Reading a nanobody's interface with ParE

The target is ParE, a plasmid stabilization system protein from Cytophagales. The binder, a nanobody, sits against a largely helical surface where hydrophobic side chains lie among charged ones.

Target sequence: MALNVIWTEEAKNSLSDIILYLEENWTEREIRKFFVRLEECVELIALNPQRAKDSLRKPNTKEFQHSVNTTIFYQYDEVNVVILKVWANAQNPDSL

Starting nanobody: QVQLQESGGGLVQAGGSLRLSCAGSGRLSGALYVAWFRQAPGKEREFVSSIFPAIDFTVYRDSVKGRFTIARDNAANAVYLQMNSLKPEDTAVYYCAALGYESPSYYWGQGTQVTVSS

Modelled complex:
């Protein structure tokens, strides 16, 4: 069973920053690639949250690699996945 | 494929409100992304707001955040842009655009004029 997915305010803000960057600097193609992969990542996380790498930065936190330079940070319990942050280390869509 | 039609534009005094509507020939809830853009005379088109229906996620340009709200209505097969506290600088032709999972580019509406007088 897929867990419920909850987005924190930090996660929403970090994702919004990425989207605004893409809208200002890149084309529809890069936006599509980013969101198709994001939907895929969230689905994989919700179905099997324990498989991702443990974070060395924060206790009880998982890191899921969205793309080369974009990482999803989350926690989970028996019912919920809580997306904490979407972190991107690039202003270059190729890093997505 | 999606064909889009905007409505709800018009003339309004500063501080007023308008609600734009974007109706689609195909199911908008199945689009990857639905967005509003605007273009003032002599300026480049700019992003205003977007919604990602699959995750019900919304994004706003900083200058409209807190004043504009994008929302969907699946029963009406429409996406709305509620515009409050309008300013003269919001004057533009507003375009609805949709991006499908397989489409190479946006599907665009014809545009609706919004004019905000001081």
């Amino acid at each position: 069973m897929a867990l419920n997915v909850i987005w924190t305010e930090e996660a929403k803000n970090s994702l919004s920053d990425i989207i605004l960057y893409l809208e200002e600097n890149w084309t529809e193609r890069e936006i599509r690639k980013f969101f198709v992969r994001l939907e895929e990542c969230v689905e994989l996380i919700a179905l099997n949250p324990q498989r991702a790498k443990d974070s060395l930065r924060k206790p009880n936190t998982k890191e899921f690699q969205h793309s080369v330079n974009t990482t999803i940070f989350y926690q989970y319990d028996e019912v919920n996945v809580v997306i904490l942050k979407v972190w991107a280390n690039a202003q270059n869509p190729d890093s997505l | 494929q999606v064909q889009l039609q905007e409505s709800g534009g018009g003339l309004v005094q500063a501080g007023g409100s308008l609600r734009l509507s974007c109706a689609g020939s195909g199911r908008l809830s199945g689009a990857l992304y639905v967005a509003w853009f605007r273009q003032a005379p002599g300026k480049e088109r700019e992003f205003v707001s977007s919604i990602f229906p699959a995750i019900d996620f919304t994004v706003y340009r900083d200058s409209v955040k807190g004043r504009f709200t994008i929302a969907r209505d699946n029963a009406a097969n429409a996406v709305y842009l509620q515009m409050n506290s309008l300013k003269p600088e919001d004057t533009a032709v507003y375009y609805c655009a949709a991006l499908g999972y397989e489409s190479p580019s946006y599907y665009w509406g014809q545009g609706t004029q919004v004019t905000v007088s001081s």

Numbering runs sequentially along each chain, with no antibody scheme. All structures and binding effects here are computed, and none has been tested experimentally. Each step makes one swap in the running best, initially the starting nanobody.

The binder's Tyr106, in CDR3, hydrogen-bonds to target Glu23 and rests against Glu28. Would Y106W hurt how this binder sticks to the target? Result: no, likely no real effect, and the running best stands. Tryptophan keeps the Glu28 contact without the hydrogen bond, which suggests that bond is dispensable.

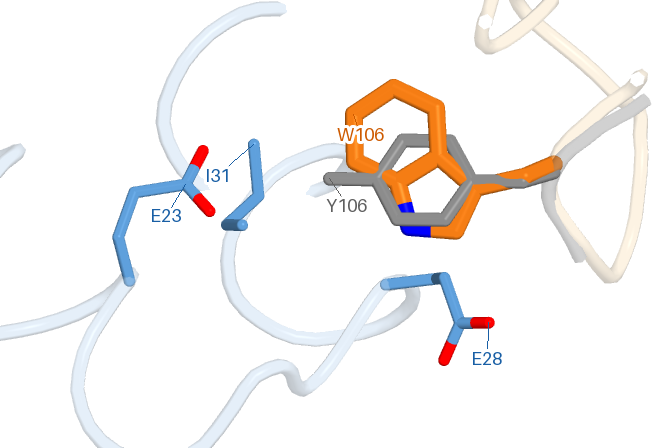
Y106W near target Glu23, Glu28 and Ile31, with the old side chain gray, the new one orange and target residues blue. In every panel, a dashed line is a polar contact in that particular model; some don't hold up in repeat predictions, and the text doesn't count them.

In CDR2, the binder's Phe57 lies against target Lys12, Leu15 and Ser16. Is binding preserved in the F57Y variant? Result: no, predicted binding is reduced, and the swap is dropped. The model cannot place this variant reliably, so no contacts explain the loss. Perhaps the lengthened ring fits poorly against the helix.

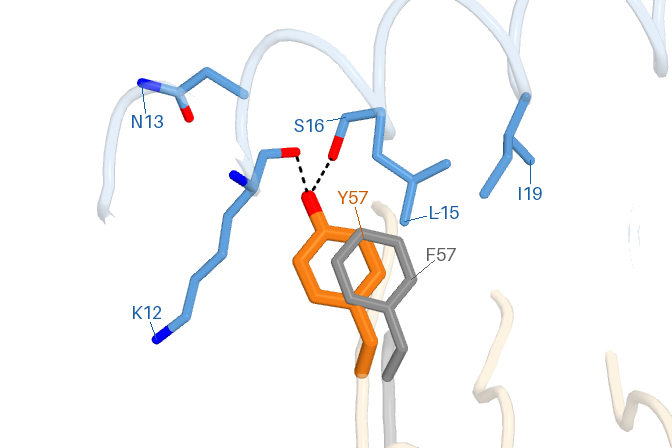
F57Y with target Lys12, Asn13, Leu15, Ser16 and Ile19.

Back at binder Tyr106, beside target Glu23 and Glu28, does Y106K damage the interface? Result: no, binding likely holds, and the running best is unchanged. Lysine forms salt bridges with both glutamates. These may only repay the loss of the ring and its hydrogen bond.

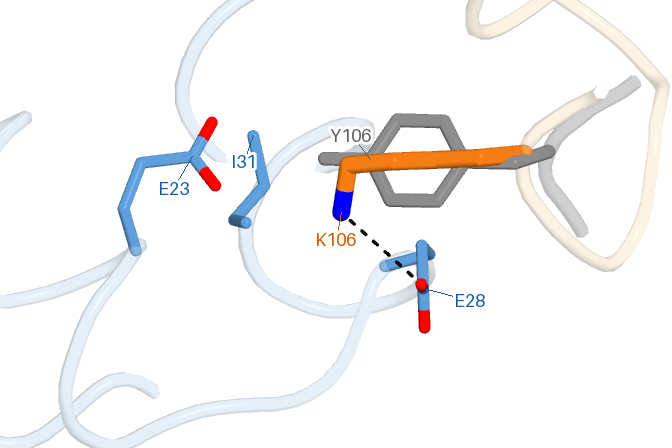
Y106K with target Glu23, Glu28 and Ile31.

Take the same tyrosine and its two target glutamates. Does Y106E weaken the interaction? Result: yes, it is predicted to, so tyrosine stays. No dependable pose emerges. Since aromatic and positive side chains are tolerated here, repulsion between like charges is the probable cause.

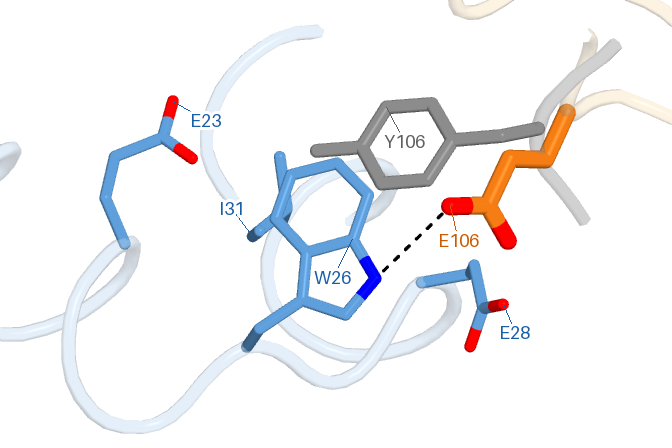
Y106E with target Glu23, Trp26, Glu28 and Ile31.

The binder's Tyr101, in CDR3, touches target Val36 and Glu39 and hydrogen-bonds to the latter. Does Y101T sacrifice binding strength? Result: yes, predicted strength falls, and the swap is discarded. Threonine makes only a backbone hydrogen bond to target Arg32, while binder Leu32 loses target Arg32 and Phe35. The long tyrosine may both reach Glu39 and steady nearby packing.

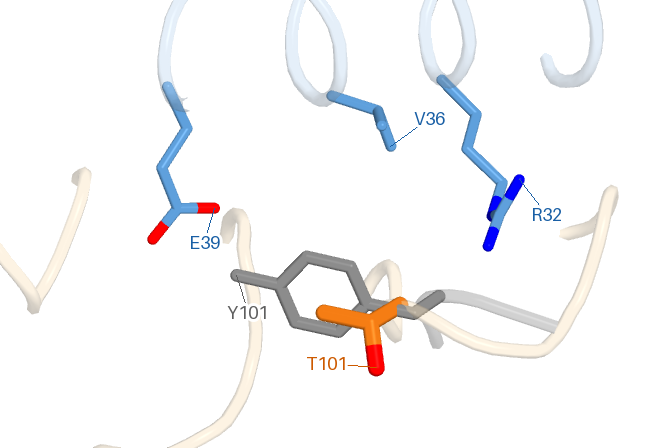
Y101T with target Arg32, Val36 and Glu39.

Binder Ser103, also in CDR3, makes a backbone hydrogen bond to target Arg32. Would S103Y hurt binding? Result: no, little change is expected, and serine is retained. Tyrosine only grazes Arg32, but binder Tyr106 gains a backbone hydrogen bond to target Glu28, possibly an even trade.

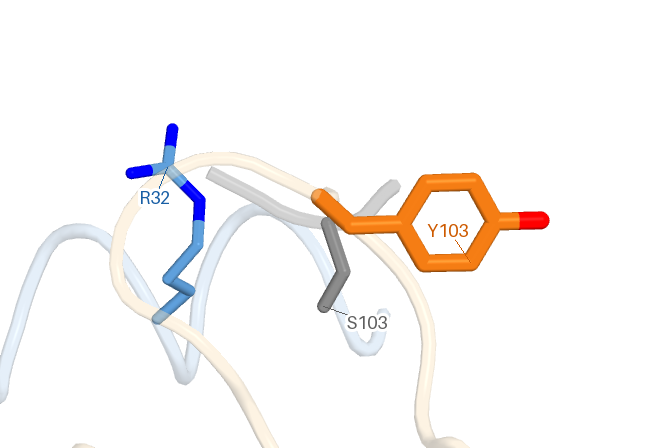
S103Y with target Arg32.

The binder's Ala54, in CDR2, just brushes target Glu39. Is binding preserved with A54R? Result: yes, essentially preserved in the model, and the running best stays. Arginine finds no lasting partner on the target. An opposite charge nearby does not guarantee a salt bridge.

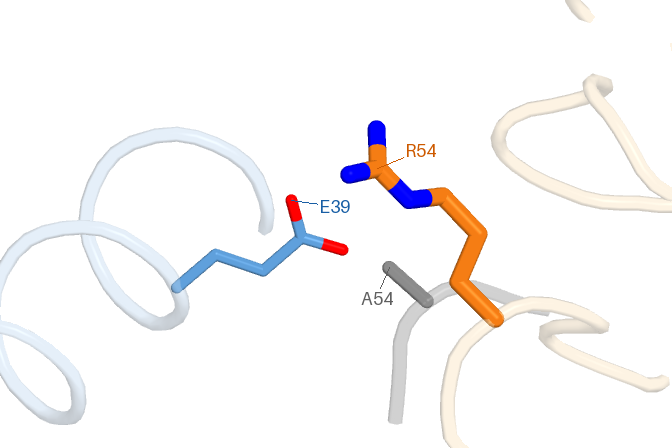
A54R with target Glu39.

Next door, binder Ile55 has only slight contact with target Leu38. Does I55P damage the interface? Result: no, binding likely holds, though the swap is not adopted. Proline meets target Trp7, and binder Thr58 gains a backbone hydrogen bond to target Ser16. The loop seems to accept the rigid residue without profiting from it.

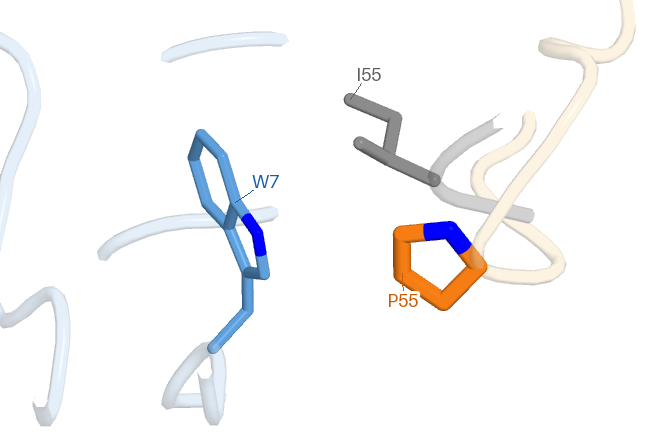
I55P with target Trp7, the old binder laid onto the new pose.

Binder Phe52, in CDR2, sits against target Ile19 and Phe35. Does F52W weaken the interaction? Result: no, the predicted interaction tightens greatly, and this becomes the running best. Tryptophan contacts target Trp7, Leu15, Phe35, Leu38 and Glu39, and hydrogen-bonds to Glu39. Binder Tyr33 now reaches target Ile19 and Ile31, and binder Tyr101 trades its contact with target Val36 for a backbone hydrogen bond to Arg32. The larger indole probably fills a hydrophobic hollow, with its NH suited to the acidic rim.

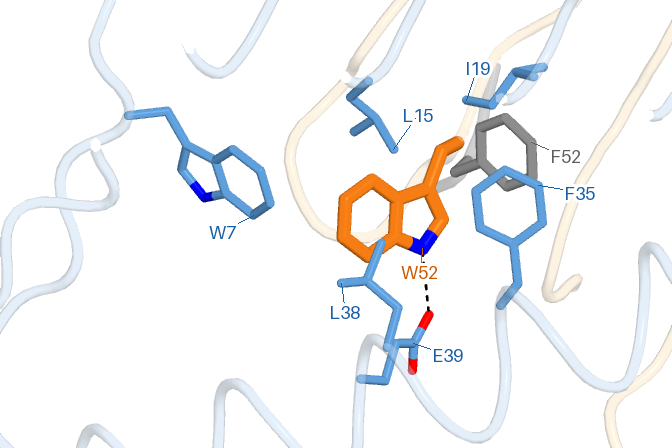
F52W with target Trp7, Leu15, Ile19, Phe35, Leu38 and Glu39.

With Trp52 in place, binder Tyr101 bonds to target Glu39 and, through the backbone, to Arg32. Does Y101A sacrifice binding strength? Result: yes, a large loss is predicted, and tyrosine is kept. The backbone bond survives, but Glu39 is out of reach and binder Leu32 again loses target Arg32. As with threonine, a short side chain apparently cannot do this job.

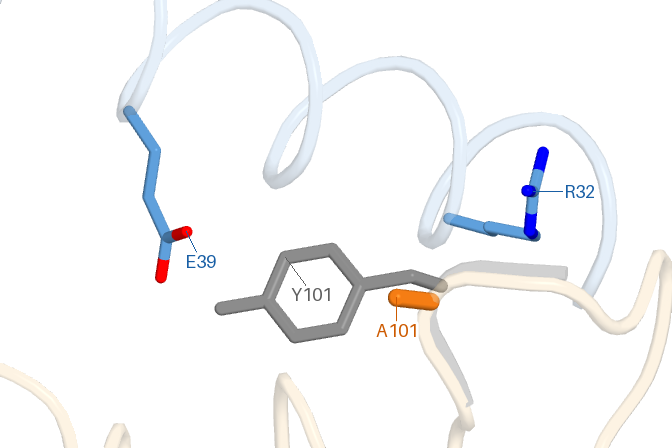
Y101A with target Arg32 and Glu39.

In CDR1, binder Tyr33 touches target Ile19, Glu23, Ile31 and Phe35, hydrogen-bonding to Glu23. Would Y33S hurt binding? Result: yes, it is predicted to hurt, so it is set aside. Serine makes no stable contact, and binder Trp52 shifts toward target Ile31, losing Trp7, Leu15 and Leu38. The tyrosine ring may help hold the tryptophan in place.

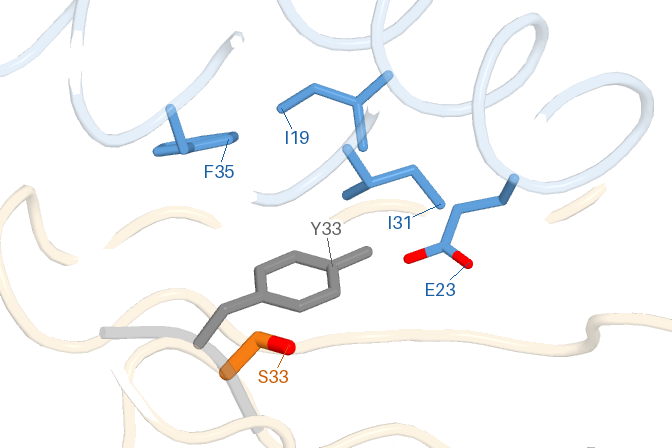
Y33S with target Ile19, Glu23, Ile31 and Phe35.

Return to binder Ser103 and its backbone bond to target Arg32. Is binding preserved in S103G? Result: yes, it is expected to be about the same, and the running best stands. Glycine keeps that bond, although binder Tyr101 loses its own to Arg32. The serine side chain seems to contribute little.

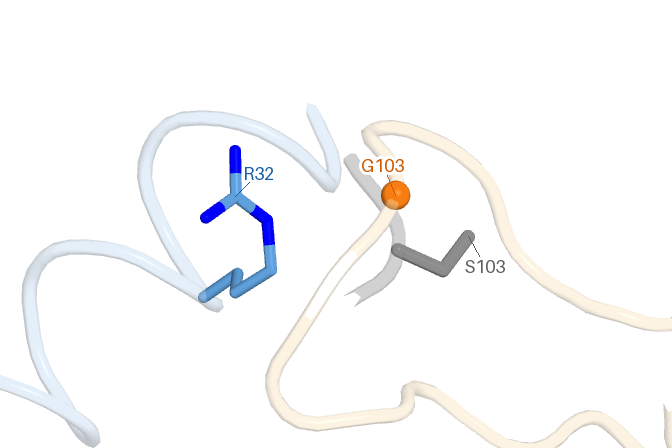
S103G with target Arg32.

Consider binder Tyr33 again, spanning target Ile19, Ile31, Phe35 and Glu23. Does Y33I damage the interface? Result: yes, binding likely suffers, and tyrosine remains. Isoleucine reaches only Phe35, and binder Trp52 loses target Leu15. Neither a small hydroxyl-bearing residue nor a hydrophobic one suffices, suggesting that the position needs tyrosine's reach, and perhaps both ring and hydroxyl.

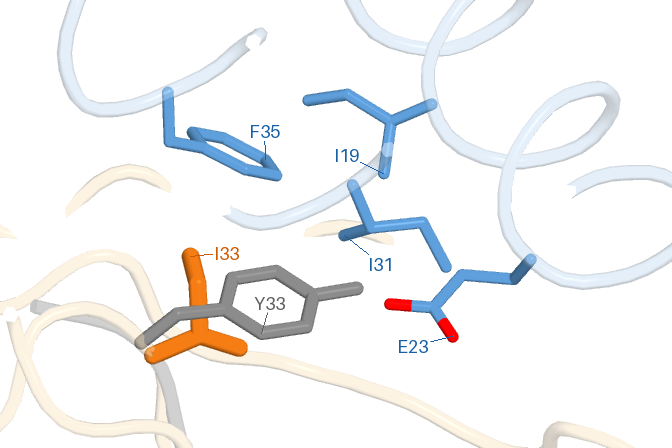
Y33I with target Ile19, Glu23, Ile31 and Phe35.

Binder Phe57 now lies along target Lys12, Leu15, Ser16 and Ile19. Does F57N weaken the interaction? Result: no, it tightens in the prediction, and the swap joins F52W in the running best. Asparagine keeps Leu15 and hydrogen-bonds to Ser16, while binder Thr58 adds a backbone bond to that serine. Farther off, binder Leu99 gains target Glu28 as binder Tyr106 loses a backbone bond to it. Given tyrosine's earlier showing, compactness may matter along with polarity, letting this loop settle against the helix.

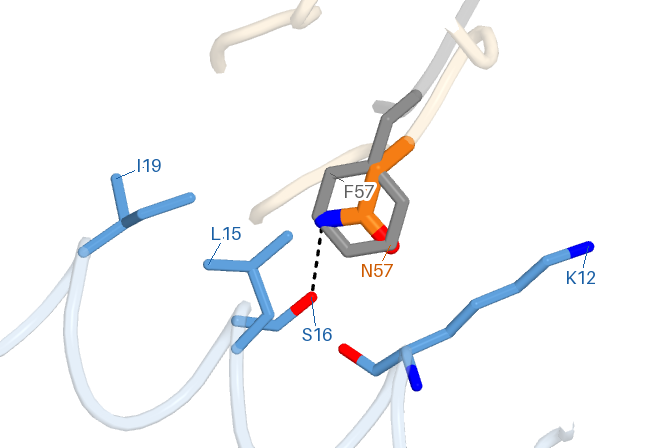
F57N with target Lys12, Leu15, Ser16 and Ile19.

The binder's Pro104, in CDR3, skims target Glu28 and Arg29. Does P104D sacrifice binding strength? Result: no, predicted strength is preserved, and the running best is unchanged. Aspartate contacts Arg29 and forms a salt bridge with target Arg32. The cost of taking water from those charges, or of loosening the loop, may cancel the benefit.

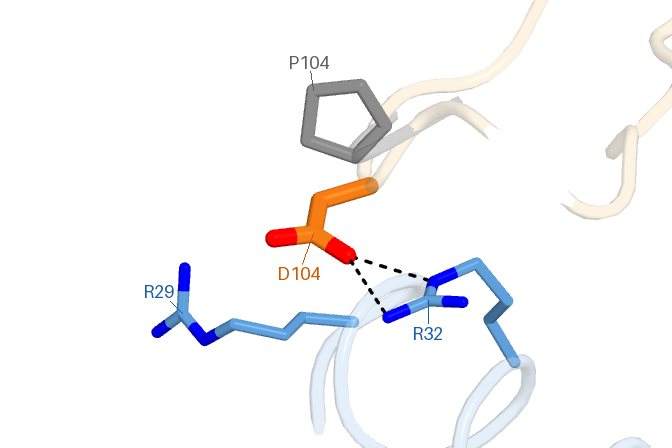
P104D with target Arg29 and Arg32.

Binder Leu99, in CDR3, nestles against target Glu28, Ile31 and Arg32. Would L99R hurt binding? Result: yes, it is predicted to hurt badly, so leucine stays. Arginine retains only Glu28, and binder Leu32, Tyr33 and Asn57 lose target Arg32, Ile31 and Leu15, respectively. A long, positive side chain probably disrupts a snug site beside the target's own arginine.

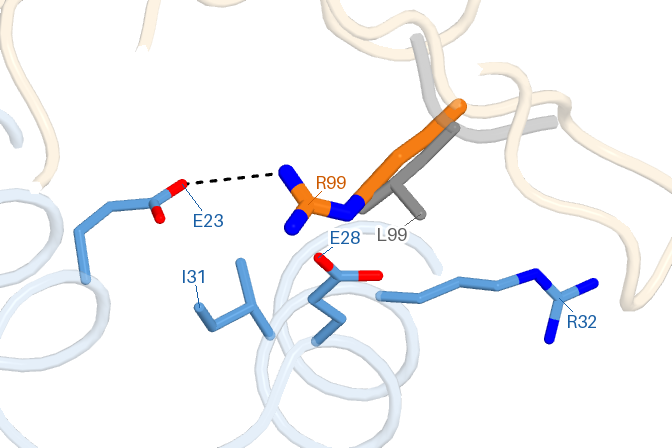
L99R with target Glu23, Glu28, Ile31 and Arg32.

Binder Ala54 still sits at the fringe of target Glu39. Is binding preserved with A54S? Result: yes, essentially preserved in the model, and alanine is kept. Serine's contact is just as faint. Together with the arginine variant, this suggests a peripheral position.

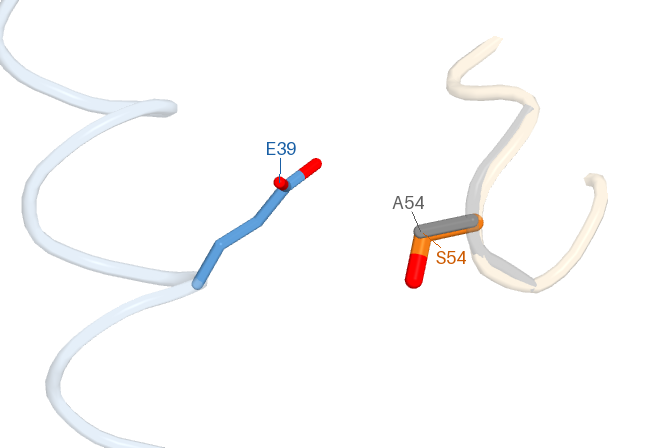
A54S with target Glu39.

The binder's Glu102, in CDR3, makes glancing contact with target Arg32. Does E102V damage the interface? Result: no, binding likely holds, and the running best stands. Valine is equally marginal, so the negative charge was probably doing little.

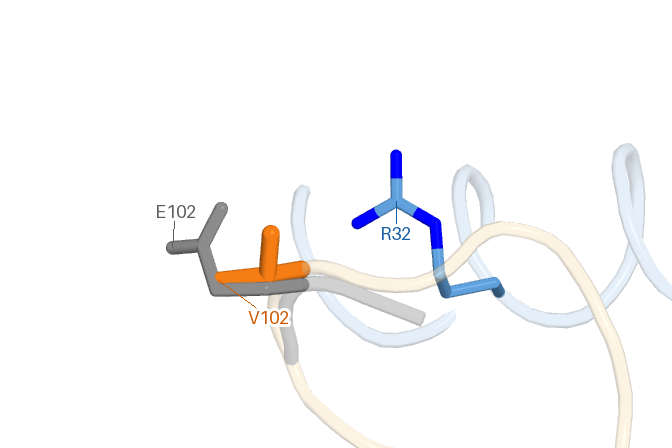
E102V with target Arg32.

The best design overall is F52W/F57N. It has a confidently modeled interface and is predicted to bind far better than the start.

Final nanobody: QVQLQESGGGLVQAGGSLRLSCAGSGRLSGALYVAWFRQAPGKEREFVSSIWPAIDNTVYRDSVKGRFTIARDNAANAVYLQMNSLKPEDTAVYYCAALGYESPSYYWGQGTQVTVSS

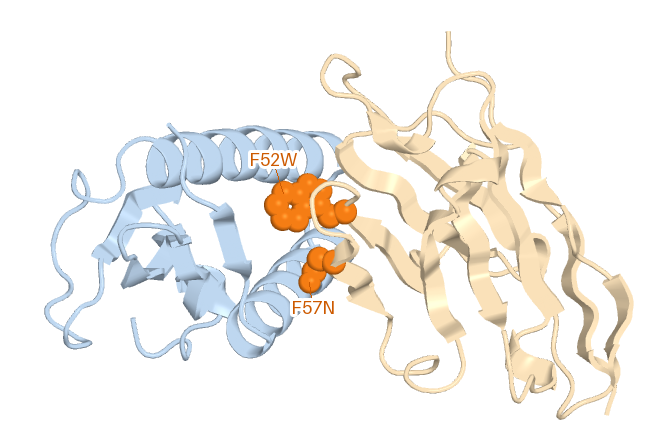
The final complex, with the target pale blue, the binder pale orange and the side chains changed by F52W/F57N as orange spheres.

So what does this target want? The predictions favor tryptophan at binder position 52, covering target Trp7, Leu15, Phe35 and Leu38 while bonding to Glu39. They favor tyrosines at binder positions 33 and 101, reaching target Glu23 and Glu39, leucine at 99 against target Ile31 and Arg32, and a compact, polar asparagine at 57 beside target Ser16. Binder Leu32, Phe47 and Val59 supply further packing, though they were never varied.

Binder position 106 accepts an aromatic or positive side chain, while 54, 55 and 102 through 104 tolerate the swaps tried, and new salt bridges bring no clear predicted gain. The predictions argue against shortening binder Tyr33 or Tyr101, and against tyrosine at 57, arginine at 99 or a negative charge at 106.